The target is a PUA domain-containing protein from Thermoplasmatales.

Target sequence: MTSKHFISKKEAKRIWEAMARYGIDITGESLEVAAQKSASAYYIGGKPMVFQAGDLIPSVYLLNYRNPSRNIVTVDEGAEPHILNGSDLFAPGIVSMDDSIRKGDMIFVKSSKGYFIAVGMAEMDAGEVMATKRGKAARIIHFPGDELIRAFP

Starting minibinder sequence: MKIVWKINELQKGYMLSLLASFKDLEKMKEKEKEVKEFLEEKQKELPDDVIFFKVSIDEEKLILFAMALTLQKQTAEDLAKGIQEIARS

Predicted starting complex, target first:
Amino acid sequence: MTSKHFISKKEAKRIWEAMARYGIDITGESLEVAAQKSASAYYIGGKPMVFQAGDLIPSVYLLNYRNPSRNIVTVDEGAEPHILNGSDLFAPGIVSMDDSIRKGDMIFVKSSKGYFIAVGMAEMDAGEVMATKRGKAARIIHFPGDELIRAFP
Amino acid sequence: MKIVWKINELQKGYMLSLLASFKDLEKMKEKEKEVKEFLEEKQKELPDDVIFFKVSIDEEKLILFAMALTLQKQTAEDLAKGIQEIARS
Repeated sequence: MTSKHFISKKEAKRIWEAMARYGIDITGESLEVAAQKSASAYYIGGKPMVFQAGDLIPSVYLLNYRNPSRNIVTVDEGAEPHILNGSDLFAPGIVSMDDSIRKGDMIFVKSSKGYFIAVGMAEMDAGEVMATKRGKAARIIHFPGDELIRAFP
Repeated sequence: MKIVWKINELQKGYMLSLLASFKDLEKMKEKEKEVKEFLEEKQKELPDDVIFFKVSIDEEKLILFAMALTLQKQTAEDLAKGIQEIARS
């Protein structure tokens, strides 16, 4: 892993705006970047807050530091251990989800206790999920202890 | 053995993250089990404080990772101490 270095305000603005689409307000934060293989991490205050691994992915640290205001999927207690291990999210485990979510959207998985536990990509529209309660609703792309967390300490 | 850990204040609660480097795979697997048991016991003892935790290993890099979200900072500090004691034992 290369050492971290501060990025320009112009580059930082790109990251701020990407997070702002989800209601995650990090506007004005100074960012350091580190790169490892095909991924990068943007750090705020020494913590990896945004990963770039194809997509720009808010980390579980960021999700619980500055809560998103949209694309939220709340899961029941039974689903939580599986999501924390990176298992796909199936419709029966969903308590609620934002009705604006469409297949391909990035989503933020919230436990029934109110904490964010993972980031996923929707495999179904919200309407389909809630109407049928069947199928794979999302694949999990970031969770505690995954490769991204381990690569960017 | 090298252990790096931090406790970060969140909007609500505290996040402990810890990485421990090992020289021996079998010892690391033994310690992974012990750390999991420790955190499971603490979560049962303090279910409204220890919200979730995760323990995993990277067998190629010989790294143990532990993460816990707690409501109280002291709890996160106590977990960090316990994990370090287990890892170094």

All structures and binding effects described here were predicted by computation, and none was measured.

## Design 1: L19F+M67E

Applied to the starting binder, L19F+M67E was predicted to destabilize the complex severely. Binder Leu19 had rested on target Pro153, and Met67 against target Tyr61, Pro144 and Ile149. The variant could not be placed reliably. Burying a charged glutamate among those largely nonpolar residues is a plausible cause, although the bulkier phenylalanine may have contributed.

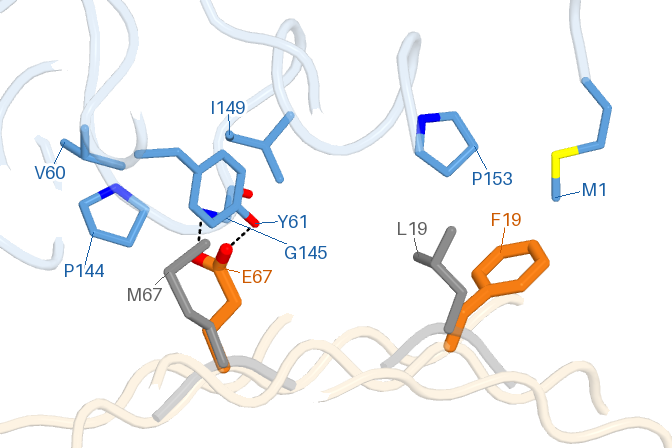
L19F and M67E, with old side chains in gray, new ones in orange and target residues, including Tyr61, Pro144, Ile149 and Pro153, in blue. Each close-up shows one of several predicted models, with close polar atoms joined by dashes; some don't hold up in repeat predictions, and the text doesn't count them.

## Design 2: L10Y

With L10Y, the modelled interface deteriorated, and the start remained the incumbent. Leu10, in a binder loop, had lain against target Asn64. No trustworthy arrangement emerged with tyrosine, so its contacts are unknown; the rigid ring may be too large for this site.

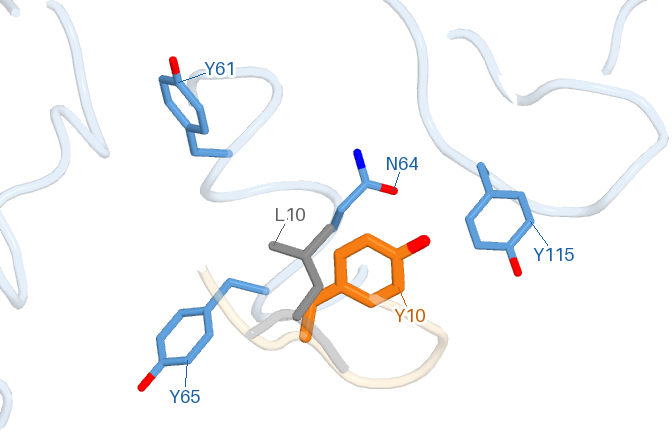
L10Y beside target Tyr61, Asn64, Tyr65 and Tyr115.

## Design 3: N8F

N8F was computed to be highly favorable, and this design became the incumbent. On the binder's first strand, Asn8 had touched only target Lys47, whereas phenylalanine also reached Pro48 and Tyr61. Its ring probably covers a nonpolar patch that a small amide fills poorly.

Nearby, the backbone of binder Ile7 gained a hydrogen bond to target Lys47, and binder Lys6 gained one to the backbone of target Pro153. Some packing was lost, including that of binder Met67 on target Tyr61.

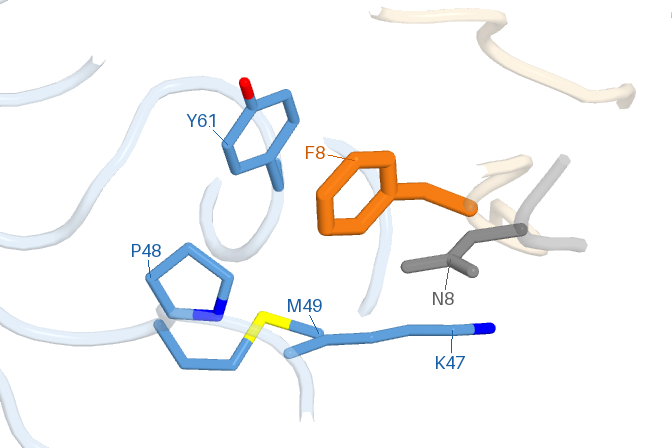
N8F with target Lys47, Pro48, Met49 and Tyr61.

## Design 4: I51P

Adding I51P to the N8F incumbent was predicted to destabilize the complex. Proline kept isoleucine's contact with target Tyr115 and added a backbone hydrogen bond to target Lys113. However, binder Phe65 left target Ile149, and binder Lys61 approached the like-charged target Arg150. Proline's constrained backbone may have distorted the third strand and shifted the sheet.

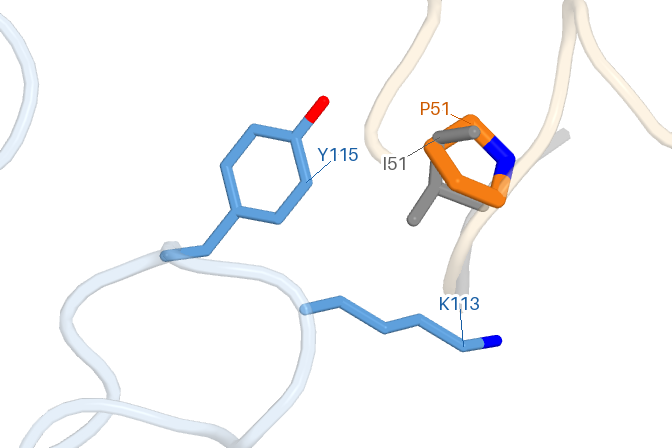
I51P next to target Lys113 and Tyr115.

## Design 5: D58Y+L71P

The pair D58Y+L71P was computed to be unfavorable. Asp58, on the binder's third strand, had formed a salt bridge with target Arg150. Tyrosine still leaned on that arginine and hydrogen-bonded to the backbone of target Gly145, but could not pair with the charge. The loop swap L71P removed a faint contact with target Tyr115, and packing on target Leu84 also receded. Either swap could be responsible.

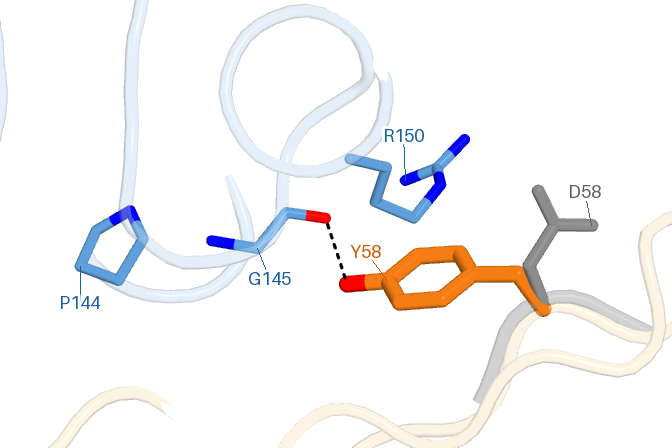
D58Y with target Pro144, Gly145 and Arg150.

## Design 6: I7W

The modelled interface deteriorated sharply with I7W. This first-strand binder position hydrogen-bonded to target Lys47 through its backbone both before and after, so the contacts do not explain the result.

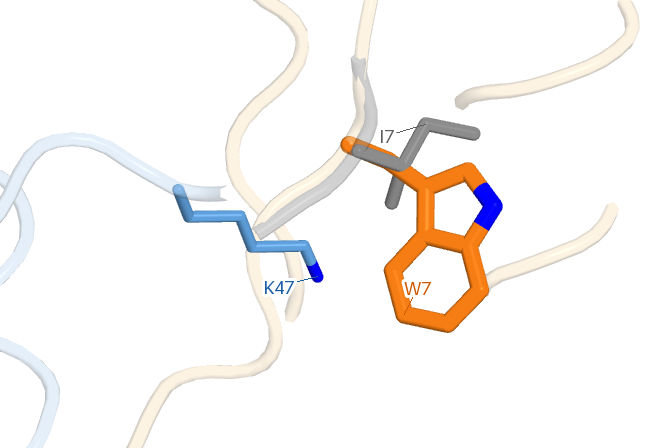
I7W alongside target Lys47.

## Design 7: L10Q+Q11E

Together, L10Q+Q11E were predicted to destabilize the complex greatly. Both binder loop residues stayed engaged with target Asn64, position 10 by packing and position 11 by a hydrogen bond between backbones. The loop became more polar and gained a negative charge, but the contacts reveal no clear cause.

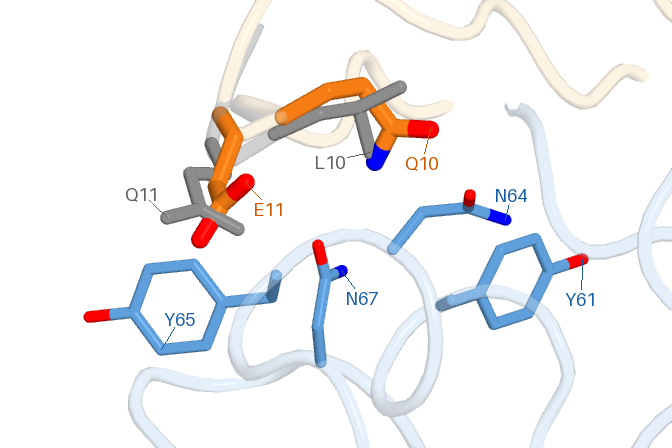
L10Q and Q11E near target Tyr61, Asn64, Tyr65 and Asn67.

## Design 8: M15L

M15L was computed to be strongly unfavorable. On the binder's second strand, methionine and leucine both sat against target Tyr61, and no lost contact accounts for the difference. Perhaps the flexible, unbranched methionine follows the aromatic ring more closely than leucine can.

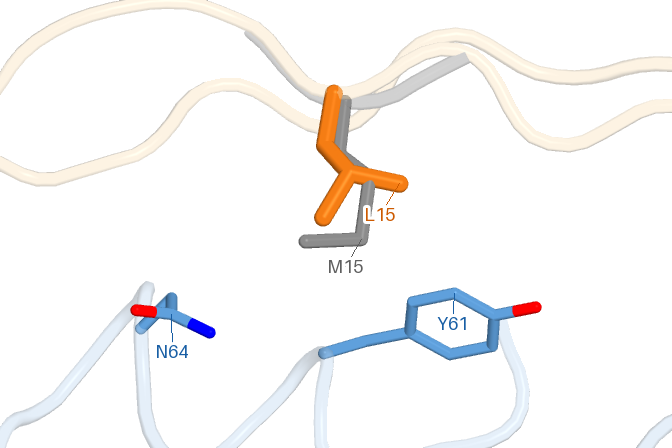
M15L with target Tyr61 and Asn64.

## Design 9: M67I

After the M67I swap, the modelled interface deteriorated markedly. Isoleucine preserved this fourth-strand position's contact with target Pro144, but binder Phe52 lost its packing on target Tyr115. Being nonpolar was apparently not enough here. A need for methionine's length and pliable, uncharged chain would fit both this result and the design containing M67E.

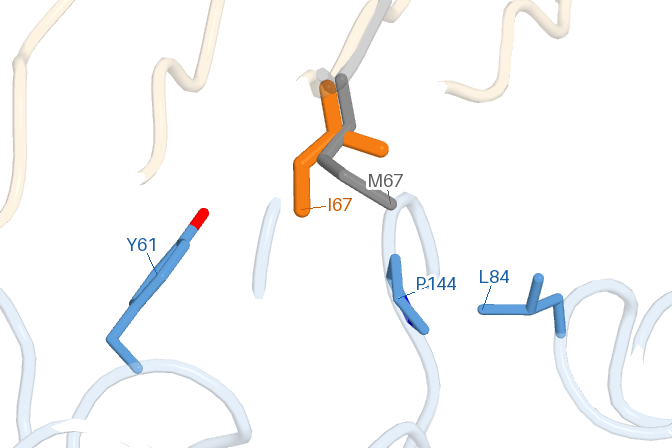
M67I among target Tyr61, Leu84 and Pro144.

## Design 10: W5Y+E9D

W5Y+E9D, both on the binder's first strand, was computed to be unfavorable. Neither tryptophan nor tyrosine at position 5 made lasting contact with the target, and either acid at position 9 only grazed target Lys47 and Tyr65. The contacts leave the loss unexplained, and it may arise within the binder itself.

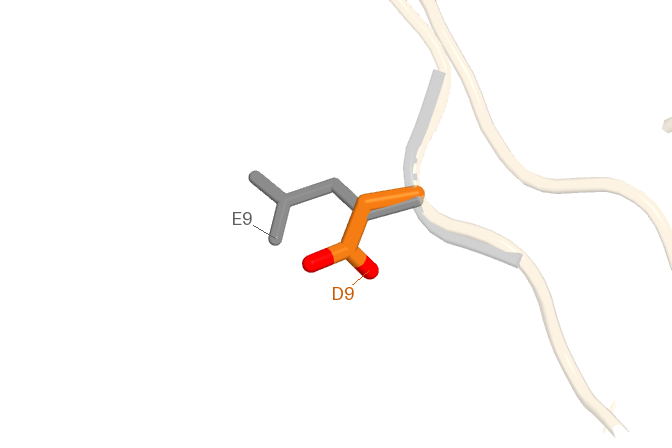
E9D, with no target residue near enough to be drawn.

## Design 11: E9K+L10K

The prediction for E9K+L10K was a large destabilization of the complex. Binder Glu9 had been at the fringe of target Lys47 and Tyr65, with Leu10 against target Asn64. The variant had no dependable binding geometry. Repulsion between the added lysines and target Lys47 is one possible reason, though the swaps cannot be separated.

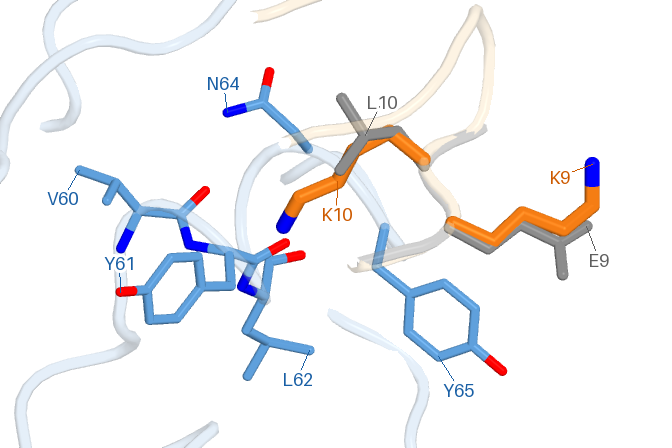
E9K and L10K, overlaid on the incumbent's pose, near target Tyr61, Asn64 and Tyr65.

## Design 12: F65Y+L69W

With F65Y+L69W on the binder's fourth strand, the modelled interface deteriorated substantially. Position 65 retained target Pro144, Gly145 and Ile149, and position 69 retained target Tyr115. Binder Phe52, however, moved off target Leu84 toward Glu80, Ser111 and Lys113, and binder Ile7 lost its backbone hydrogen bond to target Lys47. The extra bulk of one or both rings may have pushed the sheet out of position.

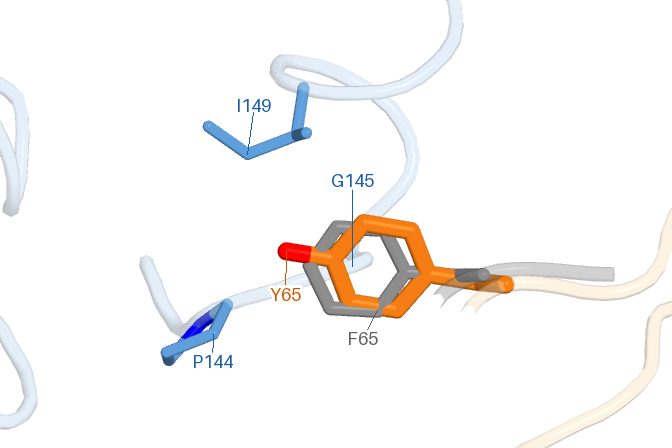
F65Y against target Pro144, Gly145 and Ile149.

## Design 13: L69I

L69I was computed to be essentially neutral and was not carried forward. Like leucine, isoleucine lay against target Tyr115, which binder Leu10 now touched as well. This fourth-strand site seems to accept either branching pattern in a medium-sized aliphatic side chain.

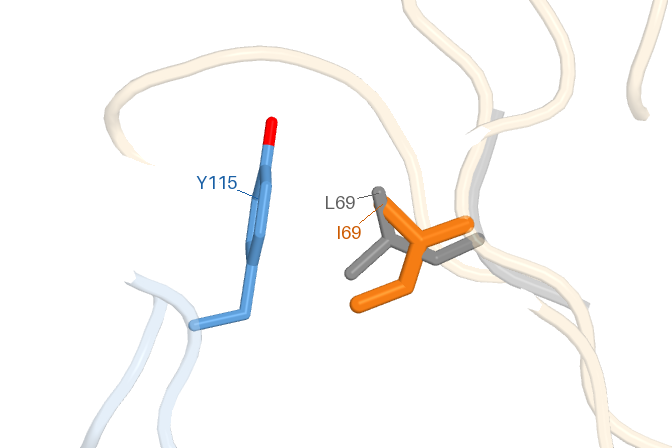
L69I beside target Tyr115.

## Design 14: K6E+F52G

K6E+F52G was predicted to destabilize the complex heavily. Binder position 6 exchanged hydrogen bonds to the backbone of target Gly46 and Pro153 for packing and a salt bridge with target Lys47. On the third strand, binder Phe52 had spanned target Leu84, Tyr115 and Ile117, while glycine scarcely reached Tyr115. Uncovering that hydrophobic patch is a likely cost, but neither swap was tested alone.

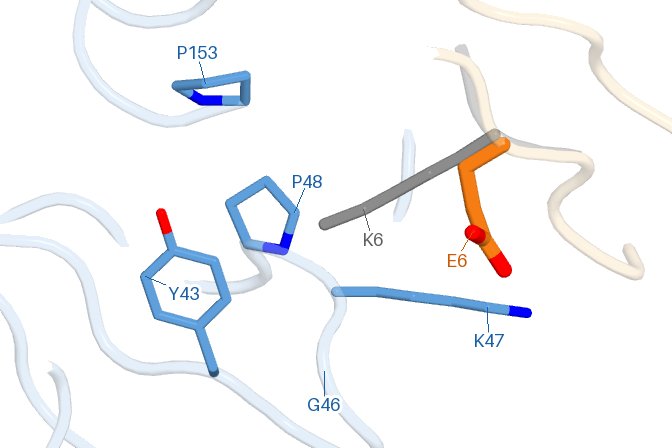
K6E with target Tyr43, Gly46, Lys47, Pro48 and Pro153.

## Design 15: L10A+K61T

The modelled interface improved with L10A+K61T, and both loop swaps joined N8F in the incumbent. Alanine kept leucine's contact with target Asn64. Around it, binder Glu9, Gln11 and Met15 gained packing on target Tyr65, Asn67 and Asn64, respectively. Binder Thr61 brushed target Arg150, where lysine had made no persistent contact.

A smaller residue at position 10 may let its loop settle closer, and removing a positive charge near target Arg150 may also help. Their separate contributions are unknown.

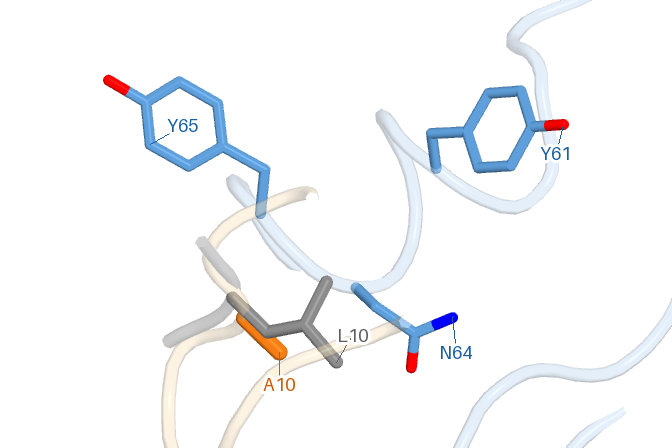
L10A near target Tyr61, Asn64 and Tyr65.

## Design 16: K6H+I7T

K6H+I7T left the predicted stability of the complex about unchanged, so the incumbent stood. Binder His6 packed against target Lys47 in place of lysine's hydrogen bonds to the backbone of target Gly46 and Pro153. Binder Thr7 kept the backbone hydrogen bond to target Lys47. Threonine is compact and beta-branched like isoleucine, which may be why the strand tolerated it and not tryptophan.

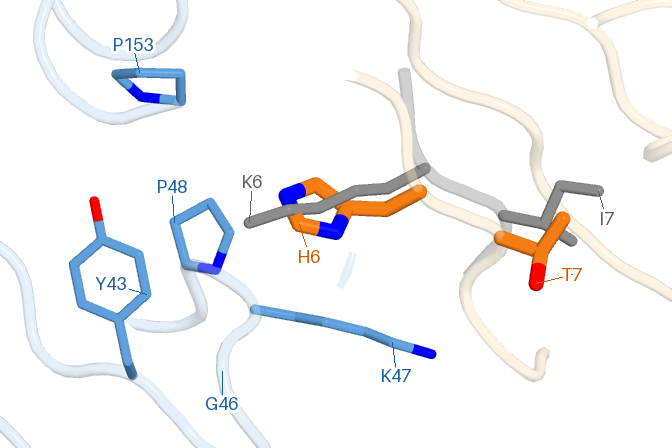
K6H and I7T with target Tyr43, Gly46, Lys47, Pro48 and Pro153.

## What the predictions favor

The best design overall was N8F+L10A+K61T, computed to be far more favorable than the start.

Final sequence: MKIVWKIFEAQKGYMLSLLASFKDLEKMKEKEKEVKEFLEEKQKELPDDVIFFKVSIDEETLILFAMALTLQKQTAEDLAKGIQEIARS

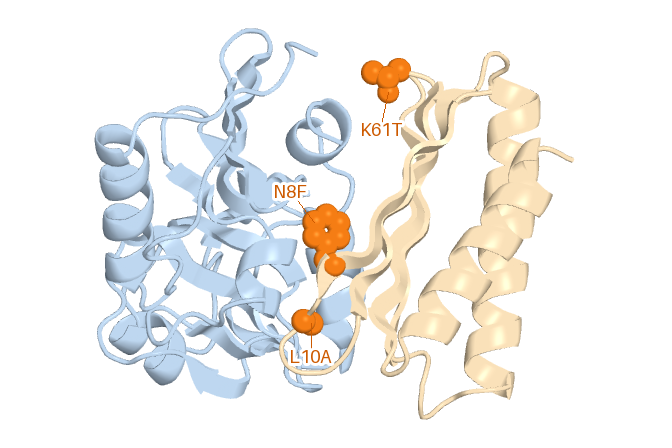
The whole final complex, with the target in pale blue, the binder in pale orange and the side chains changed by N8F+L10A+K61T as orange spheres.

The predictions favor a binder sheet with a closely fitted nonpolar face. The clearest preference is for phenylalanine at binder position 8, which in the final model covered target Lys47, Pro48, Met49 and Tyr61. Methionine is preferred at binder positions 15 and 67, against target Tyr61 and Pro144, respectively. Binder position 69 takes leucine or isoleucine against target Tyr115.

Paired swaps give less direct support for keeping binder Phe52 over target Leu84 and Tyr115, binder Phe65 over target Pro144, Gly145 and Ile149, and binder Asp58 opposite target Arg150. A small residue at binder position 10 is favored together with a neutral one at 61. Binder positions 7 and 11 supply backbone hydrogen bonds to target Lys47 and Asn64, and a compact, beta-branched side chain appears to suit position 7.

In the binder, the predictions argue against large aromatics at 7 and 10, branched replacements for the methionines at 15 and 67, and proline at 51. More tentatively, they also disfavor glutamate at 11 or 67, lysines at 9 and 10, glycine at 52, and added bulk at 65 and 69.